# Mutating a minibinder against UreE

The target is the bacterial urease accessory protein UreE.

Target sequence: MVIFDHRLETVPDATTWDLPLTAEERGRTRYRFDKPGFPSLFIQLPRGSFLRPGDCLGSPTGETITILAADEPLLHLTSGDRLILLKAAYHLGNRHVPLEVNLDYLRLAPDPVLADMLRGLGVRVAEITAPFFPERGAFHSH

Starting binder: MSAEERAREIFATAYRPDQERHARKAVRMMIRQARHAGDEELARRLEEVLAEGERQLEERRRRAQ

Co-folded model of the target and the binder:
Amino acid sequence: MVIFDHRLETVPDATTWDLPLTAEERGRTRYRFDKPGFPSLFIQLPRGSFLRPGDCLGSPTGETITILAADEPLLHLTSGDRLILLKAAYHLGNRHVPLEVNLDYLRLAPDPVLADMLRGLGVRVAEITAPFFPERGAFHSH
Amino acid sequence: MSAEERAREIFATAYRPDQERHARKAVRMMIRQARHAGDEELARRLEEVLAEGERQLEERRRRAQ
């Protein structure tokens, strides 16, 4: 079992392991990972910490780990009308939905009820598998 | 989708700093996995994708200035 208890300030070219985590998993700071191809790994950071894709952590015994964004099921939202996407982002934010916001698209976790609502607003909704980078809200530390 | 195509797509959608950091690290991970499996041809192709992706990210950053 390896414990990762601190961040590395200098980003190394390679780490002992690369650990893909979903967006939800990246919000856990005192957590055990038992994933295929890995020994038991423990992340033990201060409460209120969060993991960003690309973060590197160290252990007291010298091991290092890189956190990556795992592929996960997502809804990918587009529209030829920018105002429609802006309104969708407002409604999803008002519902406290974790949301990835980018230049020409939005992404969120699959939800059949939200997908139907979004289509009703005129949003093109596609099901994809991709890394997820939700915006940090005012309620989340860091 | 091949590993090479996936690596290109990761860079093509990397507009934000966290997406850029992910893209660099994820493609480097894919290169290491290919080498561990003994697939040196795939590893070499993925290194080319990484180099091209780095150039794309630098060019986008330069234009934003």
């Amino acid at each position: 079992m390896v414990i990762f208890d601190h961040r590395l300030e200098t980003v190394p070219d390679a780490t002992t392991w690369d650990l893909p985590l979903t967006a939800e998993e990246r919000g856990r700071t005192r957590y055990r990972f038992d994933k295929p191809g890995f020994p038991s790994l423990f992340i033990q950071l201060p409460r209120g910490s969060f993991l960003r894709p690309g973060d590197c952590l160290g252990s007291p015994t010298g091991e290092t780990i890189t956190i990556l964004a795992a592929d996960e099921p997502l809804l990918h939202l587009t529209s030829g009308d920018r105002l429609i996407l802006l309104k969708a982002a407002y409604h999803l934010g008002n519902r406290h939905v974790p949301l990835e916001v980018n230049l020409d698209y939005l992404r969120l976790a699959p939800d059949p009820v939200l997908a139907d609502m979004l289509r009703g607003l005129g949003v093109r909704v596609a099901e994809i598998t991709a890394p997820f980078f939700p915006e940090r809200g005012a309620f989340h530390s860091h | 989708m091949s590993a090479e195509e996936r690596a290109r797509e990761i860079f093509a959608t990397a507009y934000r700093p966290d997406q850029e950091r992910h893209a660099r690290k994820a493609v480097r991970m894919m290169i290491r996995q290919a080498r561990h499996a003994g697939d040196e041809e795939l590893a070499r192709r993925l290194e080319e994708v990484l180099a091209e992706g780095e150039r794309q990210l630098e060019e986008r950053r330069r234009r934003a200035q």

All structures here are model-generated, and the effects on binding are predicted from them, not measured.

## Round 1: M29K

What does lysine do in place of methionine on the binder's second helix? Predicted binding is stronger. M29 packs against the target's D18 and L68, while K29 keeps only D18. A positive charge plausibly suits that acidic neighbour, although no salt bridge appears. This design becomes the parent.

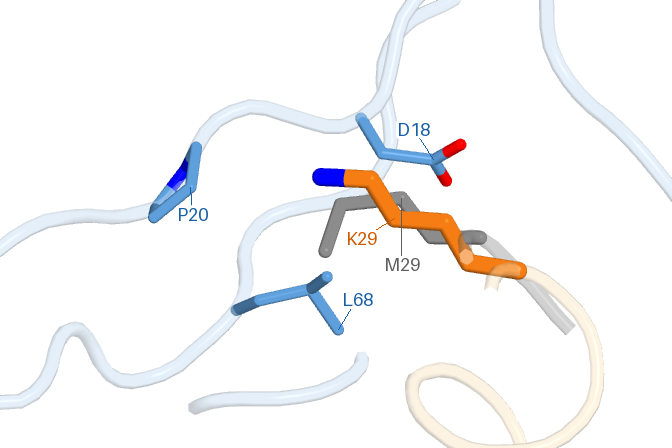
M29K near target D18 and L68, with the old side chain gray, the new one orange and target residues blue. Dashes in these pictures mark polar contacts in a single prediction; the discussion ignores those that don't recur across predictions.

## Round 2: R6K + H22L

Can lysine and leucine stand in for arginine and histidine? The pair ranks far lower than the parent. Binder R6 had a salt bridge with target D71, and H22 nestled against the target's P53, L68, A69 and F133, hydrogen bonding to the A69 backbone. Leucine's side chain cannot make that bond, but the mutant has no reliable placement, so the cause is uncertain.

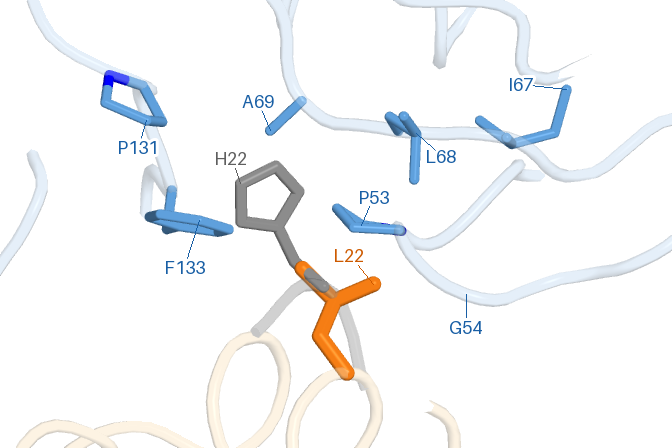
H22L with target P53, L68, A69 and F133.

## Round 3: R6S + Q19N

What about shortening these polar side chains? The design scores far below the parent and cannot be docked with confidence. Serine cannot replace R6's salt bridge to target D71, and asparagine may fall short of target E100, which Q19 hydrogen bonds to. Either could be responsible.

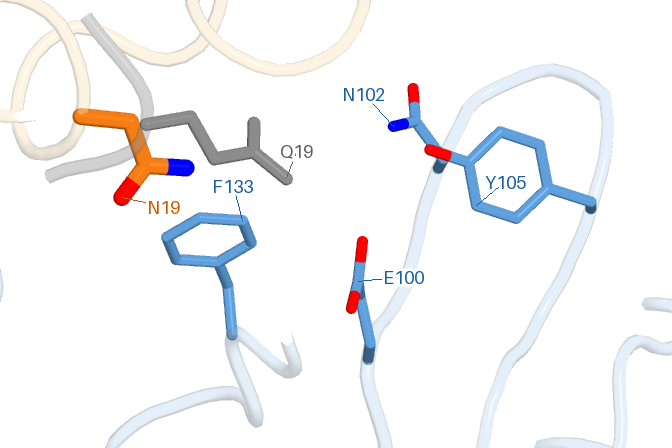
Q19N with target E100 and F133.

## Round 4: R16A + R21K

How does the binder fare without these arginines? Predicted binding is weaker. From its loop, R16 packs against target F133, hydrogen bonds to its backbone and forms a salt bridge with E135. A16 holds on to nothing. K21 merely grazes the target, lacking R21's bond to the P53 backbone. The binder's D18 gains packing against target R52 and P53, apparently too little to compensate.

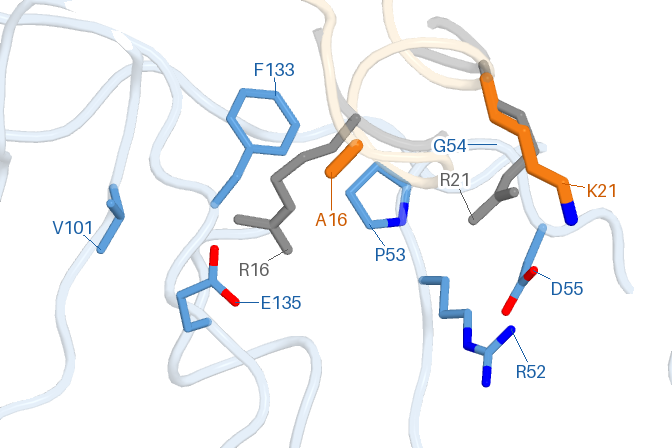
R21K and R16A with target R52, P53, F133 and E135.

## Round 5: K25R + L57I

And arginine on the second helix, with isoleucine on the third? Together they are predicted to boost binding. R25 keeps the lysine's hydrogen bond to the target's P12 backbone and its packing against T66, and adds a hydrogen bond to T66. Position 57 makes no lasting contact either way, so arginine is the likelier contributor, though it is not tested alone. Both mutations carry forward.

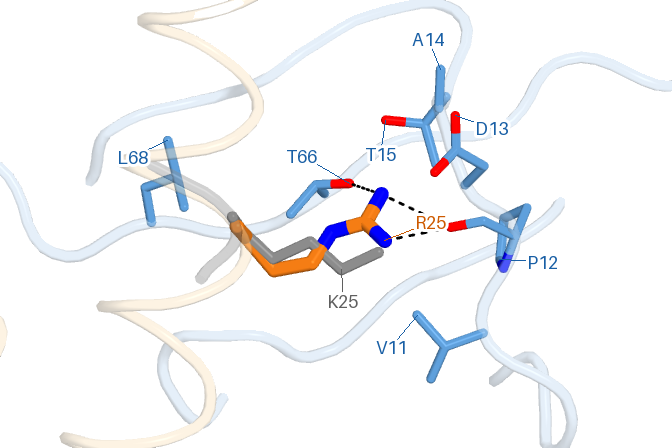
K25R with target P12 and T66.

## Round 6: D18I + Q19I + R21H

What if the start of the second helix becomes less polar? The result ranks far lower. Binder I18 packs against target P53, and I19 retains contact with F133. H21 hydrogen bonds to the target's G54 backbone but gives up R21's salt bridge to D55. Meanwhile, binder R16 loses its F133 packing and its bond to the P134 backbone, suggesting that the disturbance reaches the loop.

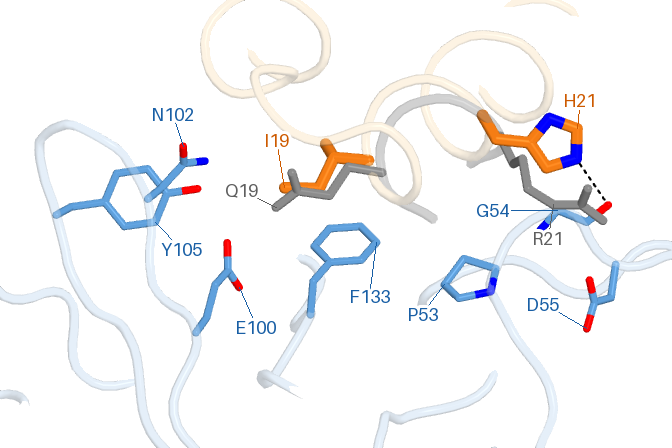
R21H and Q19I with target G54, D55 and F133.

## Round 7: Y15Q + R16M + R25K

How do two loop mutations combine with a return to lysine at 25? They are predicted to weaken binding. Q15 rests against target N102 instead of L103, M16 keeps none of the arginine's contacts, and K25 drops the hydrogen bond to target T66. Binder T13 also loses its backbone bond to N102. These losses cannot be weighed separately.

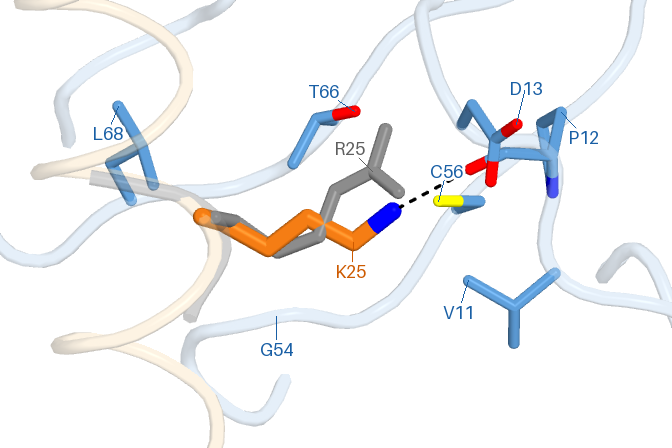
R25K with target P12 and T66.

## Round 8: I10L + Q19M

What comes of leucine at 10 and methionine at 19? The design scores above the parent and replaces it. L10 just brushes target P131. M19 packs against target E100 as well as F133, while binder Y15 gains packing against V101 and N102 and a hydrogen bond to the V101 backbone. A flexible, nonpolar methionine may help the neighbouring loop settle, though leucine could share the credit.

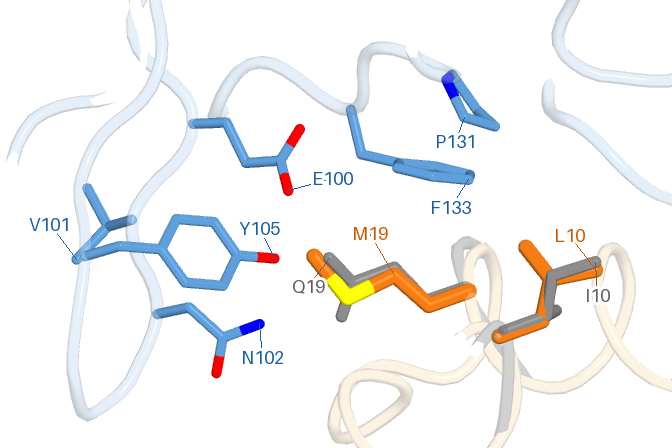
Q19M and I10L with target E100, P131 and F133.

## Round 9: A3P

Does proline matter at the start of the first helix? Predicted binding is essentially unchanged. Neither residue engages the target, and proline is often tolerated in a helix's first turn. The parent keeps A3.

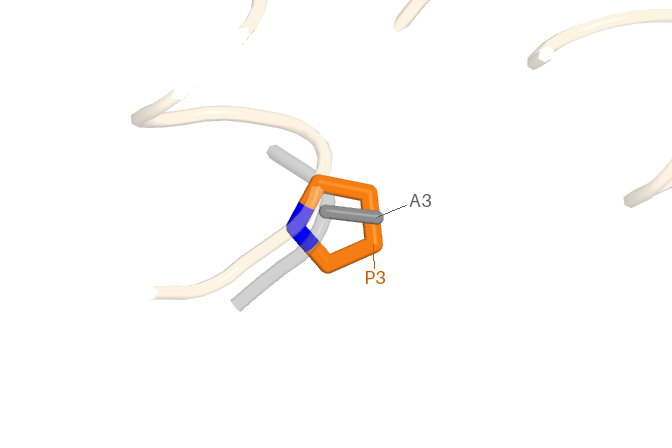
A3P, with no target residue close enough to be drawn.

## Round 10: Y15F + M19E

What follows from removing a hydroxyl and adding an acid? Predicted binding is much weaker. Y15 hydrogen bonds to target E135 and the V101 backbone, whereas F15 only skims N102. E19 still meets target F133 but puts a negative charge beside E100, which probably repels it. Binder T13 and R16 lose contacts too.

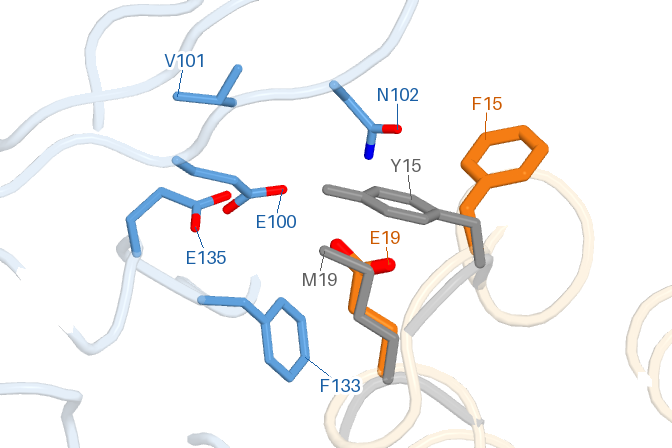
M19E and Y15F with target E100, V101, N102, F133 and E135.

## Round 11: Y15L + D18V

Do aliphatic side chains suit these binder positions? The pair ranks lower. V18 extends the aspartate's packing from target P53 to F133, but binder R16 stops packing against F133. L15 retains only contact with target N102, and losing the tyrosine's hydrogen bonds may be part of the cost.

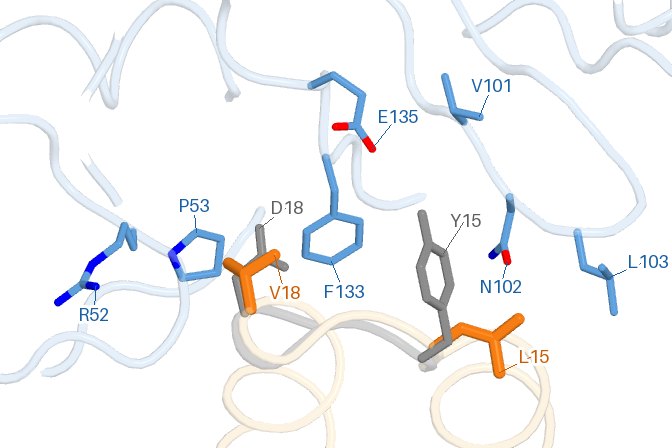
Y15L and D18V with target P53, V101, N102 and F133.

## Round 12: R16N + M19T

Could smaller polar residues serve at 16 and 19? They are predicted to diminish binding. N16 forms no persistent contact where arginine gripped target F133, P134 and E135. T19 touches F133 but no longer E100, and binder Y15 loses its V101 packing and E135 bond. Both replacements may simply lack reach.

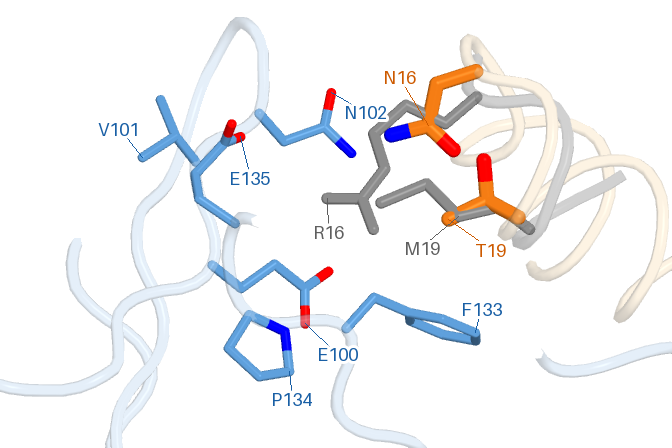
R16N and M19T with target E100, F133, P134 and E135.

## Round 13: M1Q + Y15W + R21A

What happens with a new first residue, a larger ring at 15 and alanine at 21? Predicted binding is stronger, and all three carry forward. Position 1 stays off the interface. W15 preserves the hydrogen bond to the target's V101 backbone and the packing against N102, though not the E135 bond. A21 gives up a bond to the target's P53 backbone but removes a positive charge near R52. Relief of that repulsion could explain the gain, but no mutation is isolated.

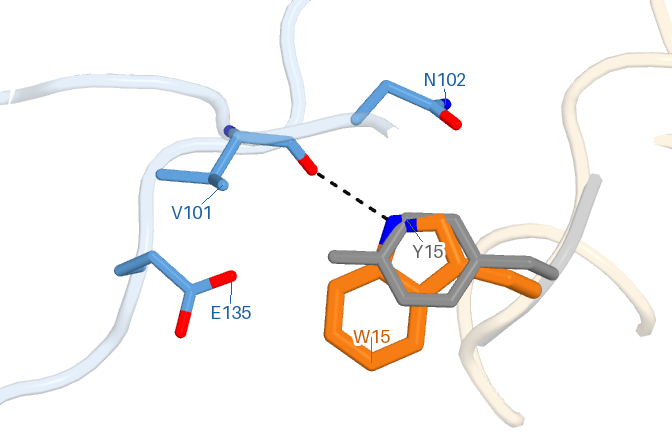
Y15W with target V101, N102 and E135.

## Round 14: E9T + R25S

How much do these charged side chains matter? The design scores level with the parent, which stays. T9 loses the salt bridge to target R107, and S25 loses the hydrogen bonds to target P12, D13 and T66. Binder R32 gains packing against A14, but the contacts do not really explain why so much can go.

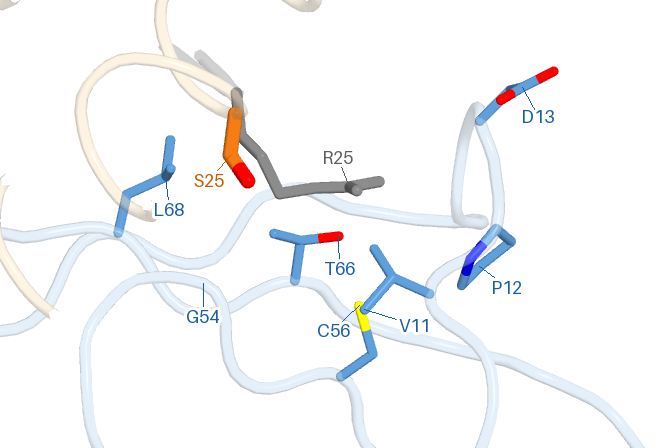
R25S with target P12, D13 and T66.

## Round 15: R6S + M19V

How does serine at 6 do alongside valine at 19? The combination ranks far lower. S6 abandons the salt bridge to target D71, while V19 packs against F133 as methionine did, and binder W15 gains a hydrogen bond to N102. The missing bridge is the visible loss, though valine also suits a helix less well than methionine.

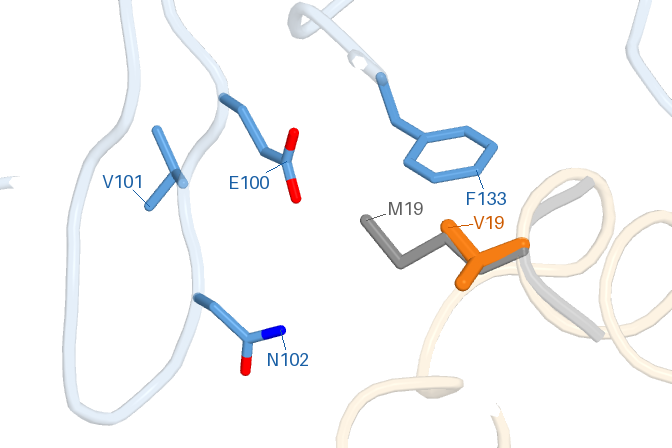
M19V with target E100 and F133.

## Round 16: L10A + R16Y + R32K

Can tyrosine and lysine replace arginines, with position 10 trimmed too? These mutations are predicted to weaken binding sharply. Y16 only grazes target V101 and E135, K32 loses the salt bridge to target D18, and A10 no longer reaches P131. Binder W15 also loses its V101 backbone bond. Several polar anchors vanish together, which probably accounts for the drop.

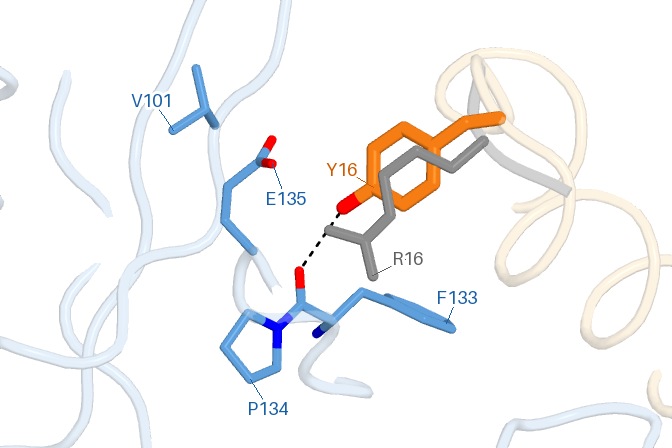
R16Y with target V101, F133, P134 and E135.

## Round 17: T13I + W15T + M19V

What about beta-branched residues on and around the loop? The design scores below the parent. I13 keeps the backbone bond to target N102 and packing against Y105, and V19 still meets F133. The clearest change is T15, which loses the tryptophan's bond to the V101 backbone and hardly reaches N102. Valine is present again with a milder decline than in round 15, hinting that losing R6 mattered there.

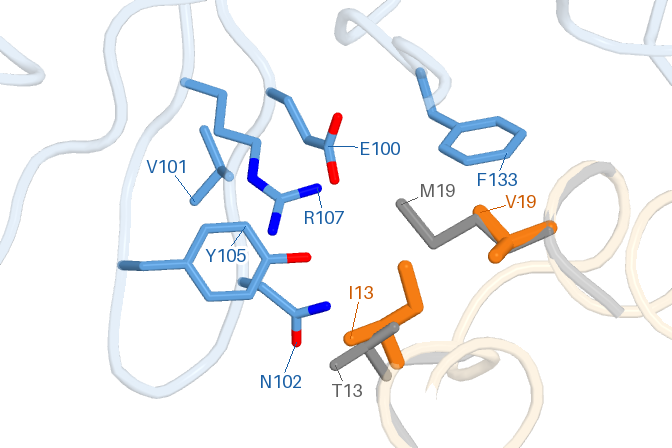
T13I and M19V with target N102, Y105 and F133.

## Round 18: R16L + R25Y

Could hydrophobic bulk do the work of these arginines? Predicted binding is far weaker, with no trustworthy bound arrangement. Leucine cannot reproduce R16's polar bonds to target F133, P134 and E135. Since position 25 accepted serine, R16L is the likelier cause, although tyrosine might fit poorly beside target T66.

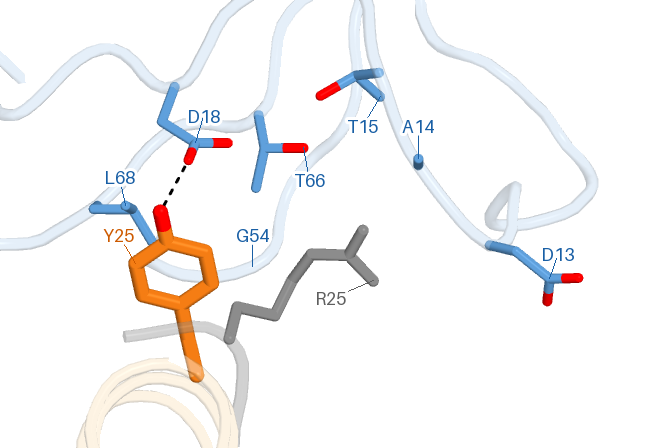
R25Y with target D13 and T66.

## Round 19: M19R

What does arginine do at 19, near the target's acidic E100? It ranks far lower. R19 packs against E100 and F133 and hydrogen bonds to the V101 and F133 backbones. However, binder W15 loses its own V101 bond, and R16 its F133 packing. The new arginine seems to compete with the loop for the same partners.

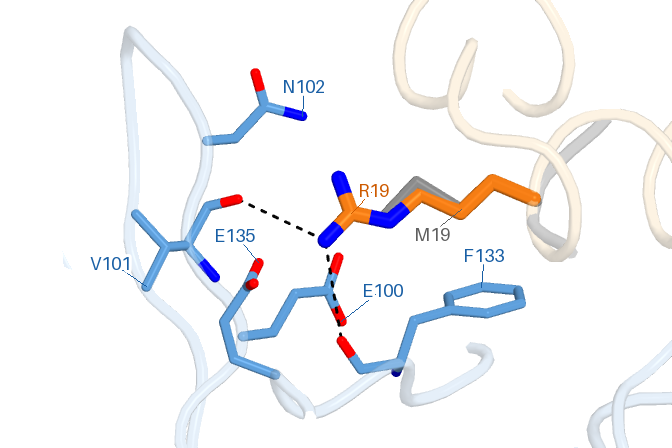
M19R with target E100, V101 and F133.

## The resulting design

The best design comes from round 13 and carries M1Q + I10L + Y15W + Q19M + R21A + K25R + M29K + L57I. It ranks far higher than the starting binder, and its interface is predicted with confidence.

Final binder: QSAEERARELFATAWRPDMEAHARRAVRKMIRQARHAGDEELARRLEEVLAEGERQIEERRRRAQ

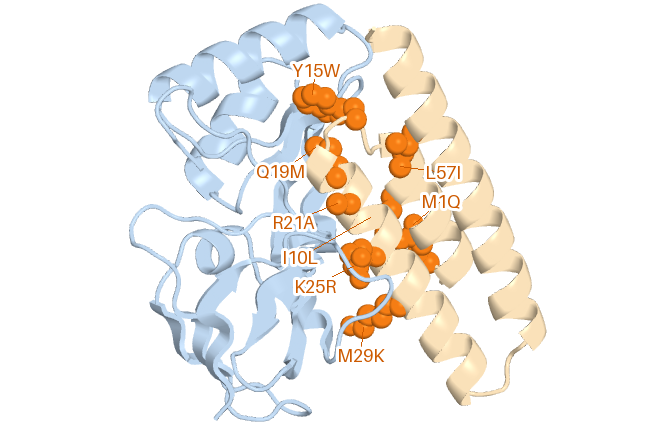
The final complex, with the target pale blue, the binder pale orange and side chains that differ from the start as orange spheres.

## What UreE wants from a binder

The predictions favor arginine at binder position 16, reaching target F133, P134 and E135, and at 6, pairing with D71. Every design replacing either ranks lower, though always with other mutations present. Position 15 does best with tryptophan or tyrosine, rings that can hydrogen bond to the target's V101 backbone. At 19, methionine against F133 is preferred.

Around this core, the favored design uses T13's backbone to bond to target N102, H22 to pack by L68 and bond to A69, and K29 and R32 to face the target's D18. Alanine suffices at 21, near target R52, while the contacts of binder E9 and R25 appear dispensable.

The predictions argue against small or purely hydrophobic residues at 15 and 16, and against shorter or charged ones at 19, where even added hydrogen bonds can come at the loop's expense.